The binder covers a surface of the target, a BLUF domain-containing protein from Novosphingobium, where a helix lies beside the edge of a sheet and a loop joins the two. Hydrophobic side chains line the cleft between helix and sheet, with acidic residues along one rim and exposed backbone along the other.

Target sequence: MTGDIRITPLSRLLYVSRCTLEETGAARDYLVAELTERSARRNAAVQLTGTLLCVGDAFIQVLEGPPAAIERTFEAICCDFRHEDVKLIDLVPVRERIFPEWSMVRIGADAEASVALEGDLEDIRFLVGINAREAISQMRRLLDSQRPTAEAA

Starting binder, a 65-residue minibinder: QSEIFEFFIDELERDDGNPAEVFRVFFRFFRRLLEEEGDDDNEEAIELFNEFVEEFQKYLRRRRR

Structure prediction before any mutation:
Amino acid sequence: MTGDIRITPLSRLLYVSRCTLEETGAARDYLVAELTERSARRNAAVQLTGTLLCVGDAFIQVLEGPPAAIERTFEAICCDFRHEDVKLIDLVPVRERIFPEWSMVRIGADAEASVALEGDLEDIRFLVGINAREAISQMRRLLDSQRPTAEAA
Amino acid sequence: QSEIFEFFIDELERDDGNPAEVFRVFFRFFRRLLEEEGDDDNEEAIELFNEFVEEFQKYLRRRRR
Repeated sequence: MTGDIRITPLSRLLYVSRCTLEETGAARDYLVAELTERSARRNAAVQLTGTLLCVGDAFIQVLEGPPAAIERTFEAICCDFRHEDVKLIDLVPVRERIFPEWSMVRIGADAEASVALEGDLEDIRFLVGINAREAISQMRRLLDSQRPTAEAA
Repeated sequence: QSEIFEFFIDELERDDGNPAEVFRVFFRFFRRLLEEEGDDDNEEAIELFNEFVEEFQKYLRRRRR
């Protein structure tokens, strides 16, 4: 925020898509991890933060940051053929970020963690379709319970 | 369906168009609509937006020449 400029606008976007990767097992997990890391680098460059999860072949992602960066990033997602059936679930202006710690963090970062969290992730997938605010709240709670960055501080 | 939707579809399919620019203008337009409508009754706007996104992805997959 600059001195003469009003509050820098922030928005939060939630979308769902279907992953089209043909690989399975560890090869697929590696490719999803690579996608996540690439997203984190892109997000860091344009002041975006957020989280991503995979439930079955569904990607669910939250992006927070400047509206122009969200627009360009969502366009890039729609152009990425690893994402089919991209559907916006919610886009709202916000005063503060829910996931400020990460340029992108994956809930259930590998197949083993994803299996352990299967019920929680499925609950979030159902909530995405009926209550975006609560789905995002559950994502935050799940990340807090994992303490993915708390030990590093 | 709506005149706005058809306008953006027509712009997307122009031979001399820029699909990335069409998407960005469309997204900006509907972002403002969603923000102005607030939380209530924006389901129709989101549905229309997602119909455009679906057509955009289909266009990109078919566009090669």

All structures here are computed, and each effect on binding is a model's judgment of the interface, never a measurement. The binder meets the target through its second and third helices. Each candidate mutates the working design, the best binder so far, and is compared with it.

## Candidate 1

Modeling suggests that, with tyrosine in place of Glu35, the binder retains its affinity. The glutamate, on the second helix, has no steady target contact. Tyrosine hydrogen-bonds to target Ser11 and rests against Val92 and Pro93, but these peripheral contacts apparently add little. Glu35 stays.

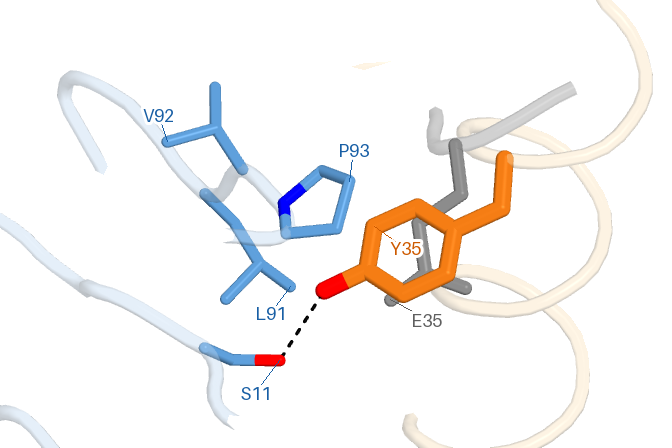
Tyrosine in place of Glu35 near target Ser11, Val92 and Pro93, with the old side chain gray, the new one orange and target residues blue. Throughout, dashed lines are the polar contacts of just the one model drawn; the description keeps to bonds found in a majority of the models.

## Candidate 2

With glutamate in place of Arg61, the binder is predicted to grip about the same. The arginine, on the third helix, only grazes target Phe81, and glutamate makes no lasting contact. There seems to be little for the charge reversal to disturb, and it is not kept.

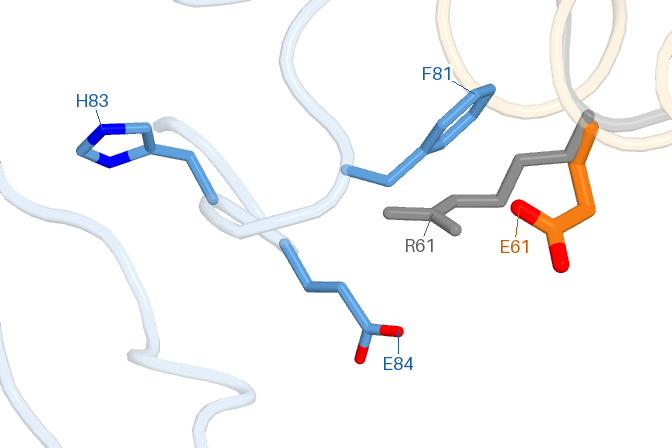
Glutamate in place of Arg61, with target Phe81, His83 and Glu84.

## Candidate 3

Valine in place of Arg61 gives no predicted change in affinity. The short, nonpolar side chain gives up the faint touch on target Phe81, which presumably contributes little. Arg61 remains.

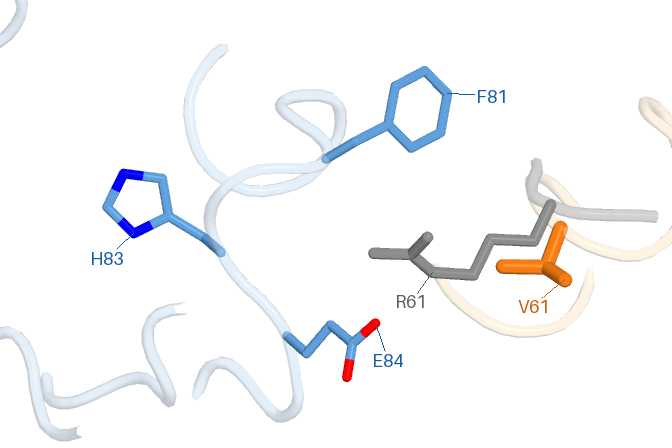
Valine in place of Arg61, with target Phe81, His83 and Glu84.

## Candidate 4

Methionine goes in place of Phe27 and valine in place of Phe56; binding drops, per the model. From the second helix, Phe27 fills the cleft among target Leu13, Glu71, Phe74 and Leu91, whereas methionine keeps only Glu71 and Phe74. On the third helix, Phe56 lies against target Cys78 and Cys79, which valine scarcely reaches. Either loss of packing could be responsible, and both phenylalanines stay.

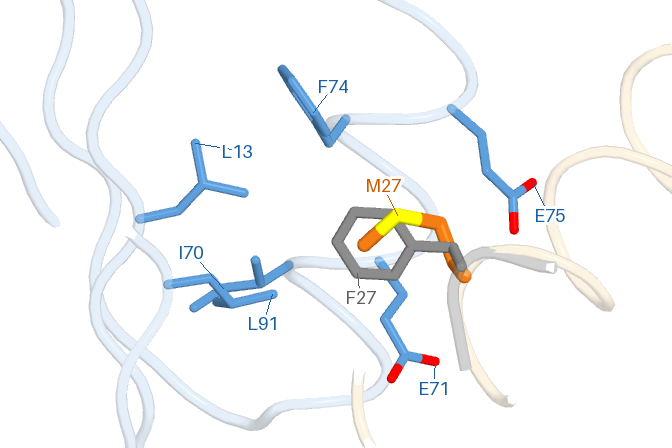
Methionine in place of Phe27, with target Leu13, Glu71, Phe74 and Leu91.

## Candidate 5

The predicted consequence of asparagine in place of Phe27 is weakened binding. The model cannot place this binder with confidence, so its contacts are unknown. A small polar amide is probably a poor substitute for a ring among the target's leucines and Phe74. The working design keeps Phe27.

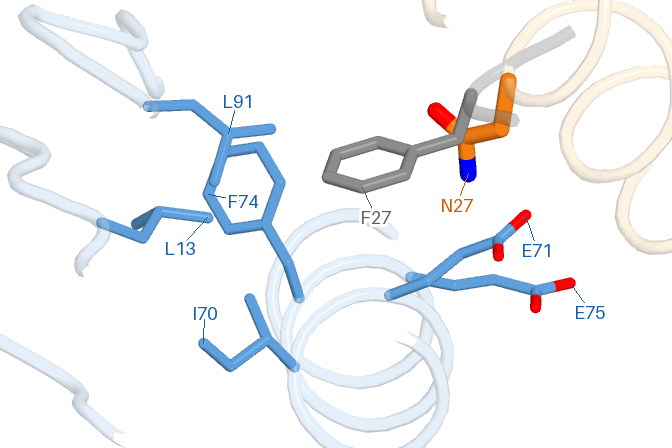
Asparagine in place of Phe27, with target Leu13, Glu71, Phe74 and Leu91.

## Candidate 6

Tyrosine in place of Ala20, with glutamine in place of Asp39, seems not to matter for predicted binding. Ala20, early in the second helix, just brushes target Glu75, while tyrosine leans on both Glu75 and Cys79. Position 39, in a binder loop, has no steady contact either way. The extra packing brings no evident benefit, and neither mutation is kept.

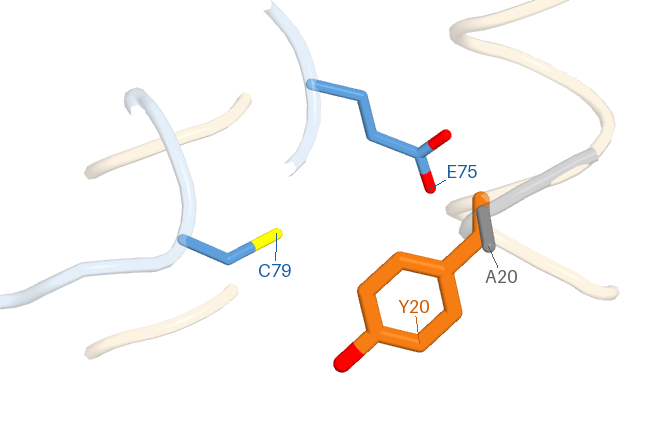
Tyrosine in place of Ala20, with target Glu75 and Cys79.

## Candidate 7

Modeling suggests that methionine in place of Leu60 leaves affinity intact. Both side chains reach from the third helix to target Cys79, so one hydrophobic residue appears to stand in for the other. Leu60 stays.

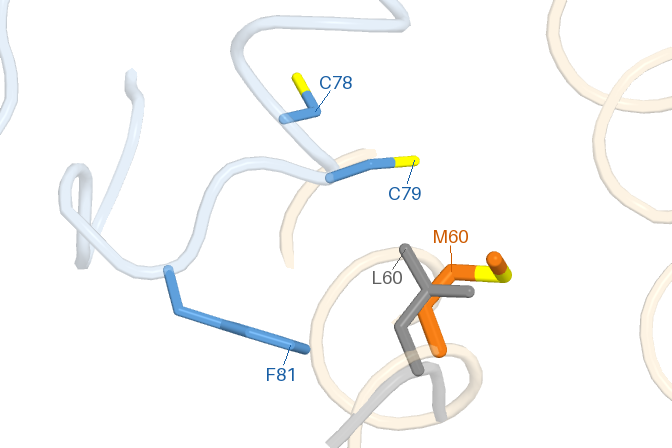
Methionine in place of Leu60, with target Cys78, Cys79 and Phe81.

## Candidate 8

With glutamine in place of Arg61, the modeled grip is about the same. Glutamine sits more fully against target Phe81 than arginine does, yet fares like glutamate and valine. The position looks tolerant, and the working design is unchanged.

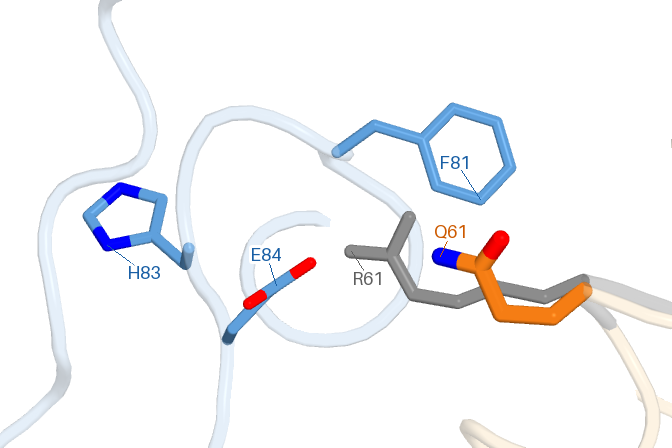
Glutamine in place of Arg61, with target Phe81, His83 and Glu84.

## Candidate 9

Leucine in place of Arg31 and serine in place of Asn50 give a large predicted loss of affinity, and no reliable model of the complex. In the working design, Arg31 on the second helix rests against target Pro67 and Leu91. Asn50, on the third, contacts target Lys87 and Leu88 and hydrogen-bonds to the Leu88 backbone. Serine may be too short to reach that strand, but the two effects cannot be separated. Both mutations are dropped.

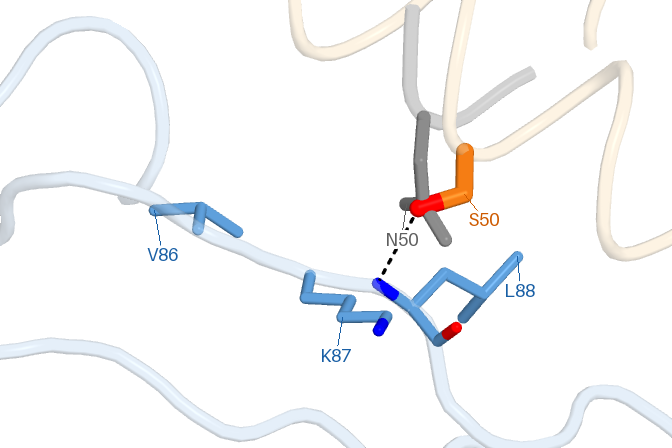
Serine in place of Asn50, with target Val86, Lys87 and Leu88.

## Candidate 10

Asparagine goes in place of Asp39; binding holds steady, per the model. The loop residue moves from no regular contact to a glancing one with target Val92, probably too slight to count. Asp39 remains.

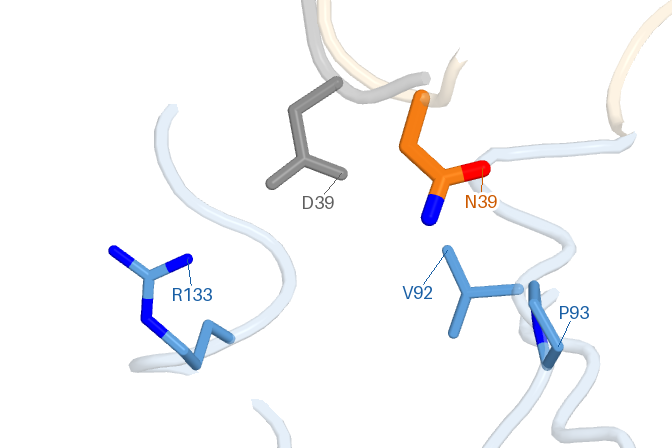
Asparagine in place of Asp39, with target Val92, Pro93 and Arg133.

## Candidate 11

The predicted consequence of histidine in place of Ala20 is strengthened binding. Where alanine hardly meets target Glu75, histidine packs against it and forms a hydrogen bond. Tyrosine also packed here, without that bond or a gain, so a donor well placed for the carboxylate is the likely advantage. His20 enters the working design.

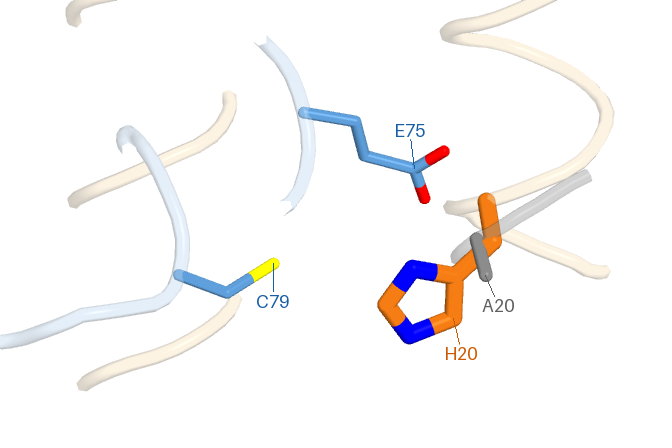
Histidine in place of Ala20, with target Glu75 and Cys79.

## Candidate 12

Glutamate in place of His20, with serine in place of Asn50, seems to hurt predicted binding badly. No dependable binding position emerges. Glutamate would replace the hydrogen-bond donor to target Glu75 with a like charge, and serine again puts the bond to the target's Leu88 backbone at risk. Serine at 50 is common to both large losses, which is suggestive, but it is never tested alone. His20 and Asn50 stay.

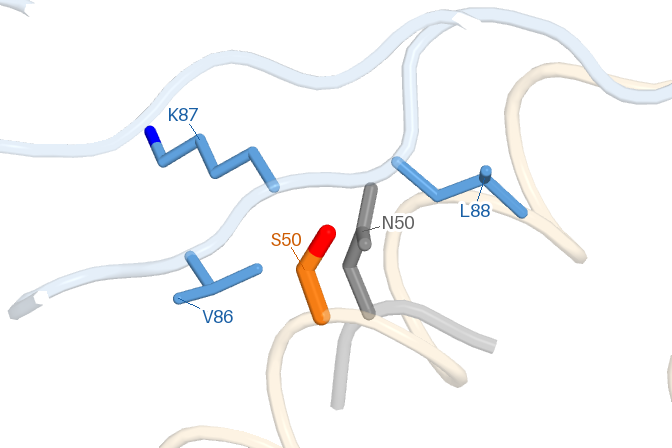
Serine in place of Asn50, with target Val86, Lys87 and Leu88.

## Candidate 13

Modeling suggests that, with histidine in place of Arg24 and isoleucine in place of Leu60, the binder gains affinity. Arg24, on the second helix, touches target Glu71 and forms a salt bridge with Glu75, but sits near the like-charged Arg72. Histidine hydrogen-bonds to both glutamates and packs against all three residues, plausibly easing the repulsion. Isoleucine keeps leucine's contact with target Cys79. The contacts change more at 24, though neither mutation is isolated. Both carry forward.

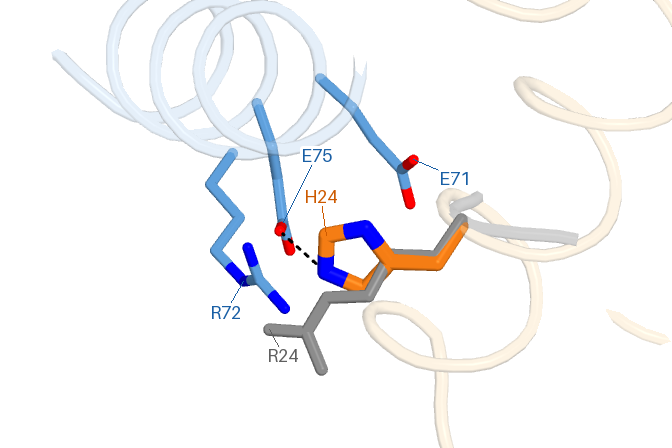
Histidine in place of Arg24, with target Glu71, Arg72 and Glu75.

## Candidate 14

With histidine in place of Phe30, the binder is predicted to grip worse. Phenylalanine, on the second helix, lies against target Leu88, and histidine loses that contact. The smaller, more polar ring that suits the acidic rim seems ill matched to this hydrophobic spot. Phe30 stays.

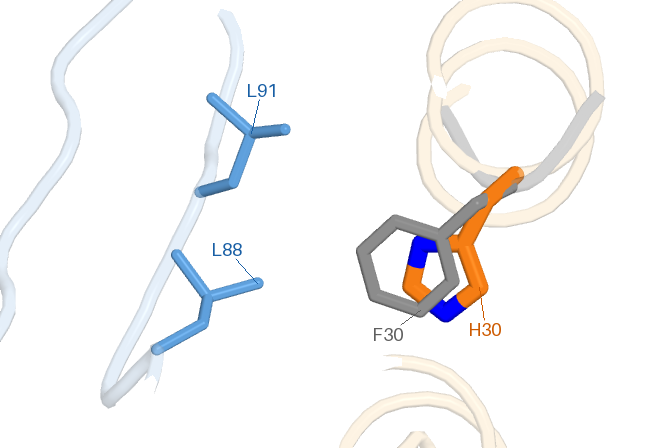
Histidine in place of Phe30, with target Leu88 and Leu91.

## Candidate 15

Isoleucine in place of Arg64 leaves predicted affinity level. Both residues, at the end of the third helix, rest on target Phe81, which suggests the contact needs no charge. Arg64 remains.

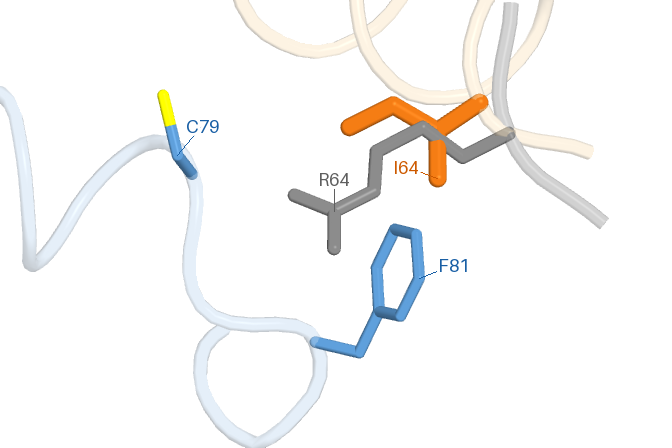
Isoleucine in place of Arg64, with target Cys79 and Phe81.

## Candidate 16

Tyrosine goes in place of Phe23; binding rises, per the model. This second-helix ring keeps its packing against target Phe74 and Glu75, adds Glu71, and now hydrogen-bonds to the backbone of Glu71 and Glu75. Elsewhere, binder Arg61 gains a hydrogen bond to the backbone of target Asp80. The hydroxyl probably helps by adding a polar anchor without sacrificing the ring. Tyr23 joins the working design.

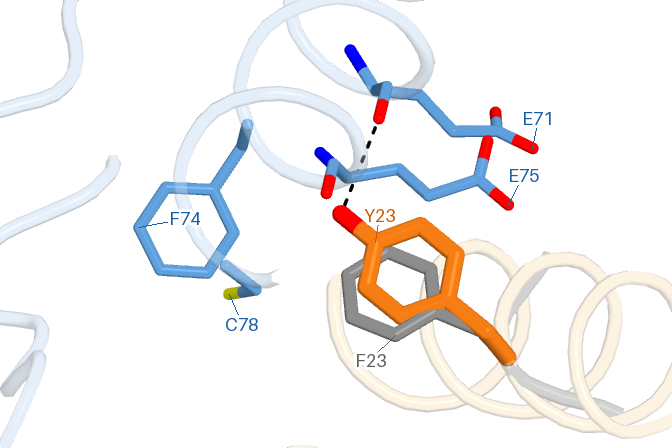
Tyrosine in place of Phe23, with target Glu71, Phe74, Glu75 and Cys78.

## Candidate 17

The predicted consequence of phenylalanine in place of Arg31 is preserved binding. The ring keeps arginine's contacts with target Pro67 and Leu91 and adds Ser11, but binder Phe27 loses touch with target Leu13. The two changes may offset each other, and Arg31 stays.

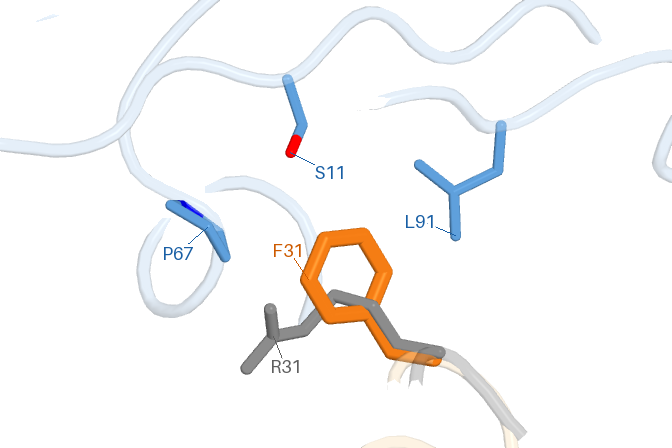
Phenylalanine in place of Arg31, with target Ser11, Pro67 and Leu91.

## What the target wants

The best design overall is candidate 16, which carries His20, Tyr23, His24 and Ile60. Its interface is modeled with confidence, and its predicted binding is far better than that of the starting binder.

Final binder: QSEIFEFFIDELERDDGNPHEVYHVFFRFFRRLLEEEGDDDNEEAIELFNEFVEEFQKYIRRRRR

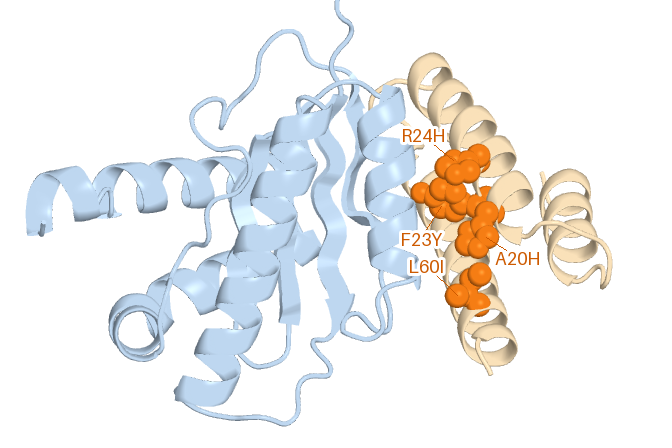
The final complex, with the target pale blue, the binder pale orange and side chains that differ from the start as orange spheres.

The predictions favor large hydrophobic rings at binder positions 27 and 30, facing target Leu13, Phe74, Leu88 and Leu91. Along the target helix they favor rings that also hydrogen-bond: histidine at 20 for Glu75, tyrosine at 23 for the backbone and, with less certainty, histidine at 24 between Glu71 and Glu75.

On the binder's third helix, Asn50 bonds to the target strand, while Phe56 and an aliphatic residue at 60 cover the target's cysteines. Binder Gln57 bonds to the backbone of target Cys78, His83, Asp85 and Val86, Phe49 and Val53 add packing, and Arg28 on the second helix pairs with target Glu71, though these four are never varied.

Binder positions 35, 39, 61 and 64 tolerate the substitutions tried, and 31 accepts phenylalanine, but added contacts there bring no predicted gain. The predictions argue against smaller, polar residues at 27 and 30. On the evidence of paired mutations only, they also caution against serine at 50, valine at 56, leucine at 31 and an acid at 20 facing target Glu75.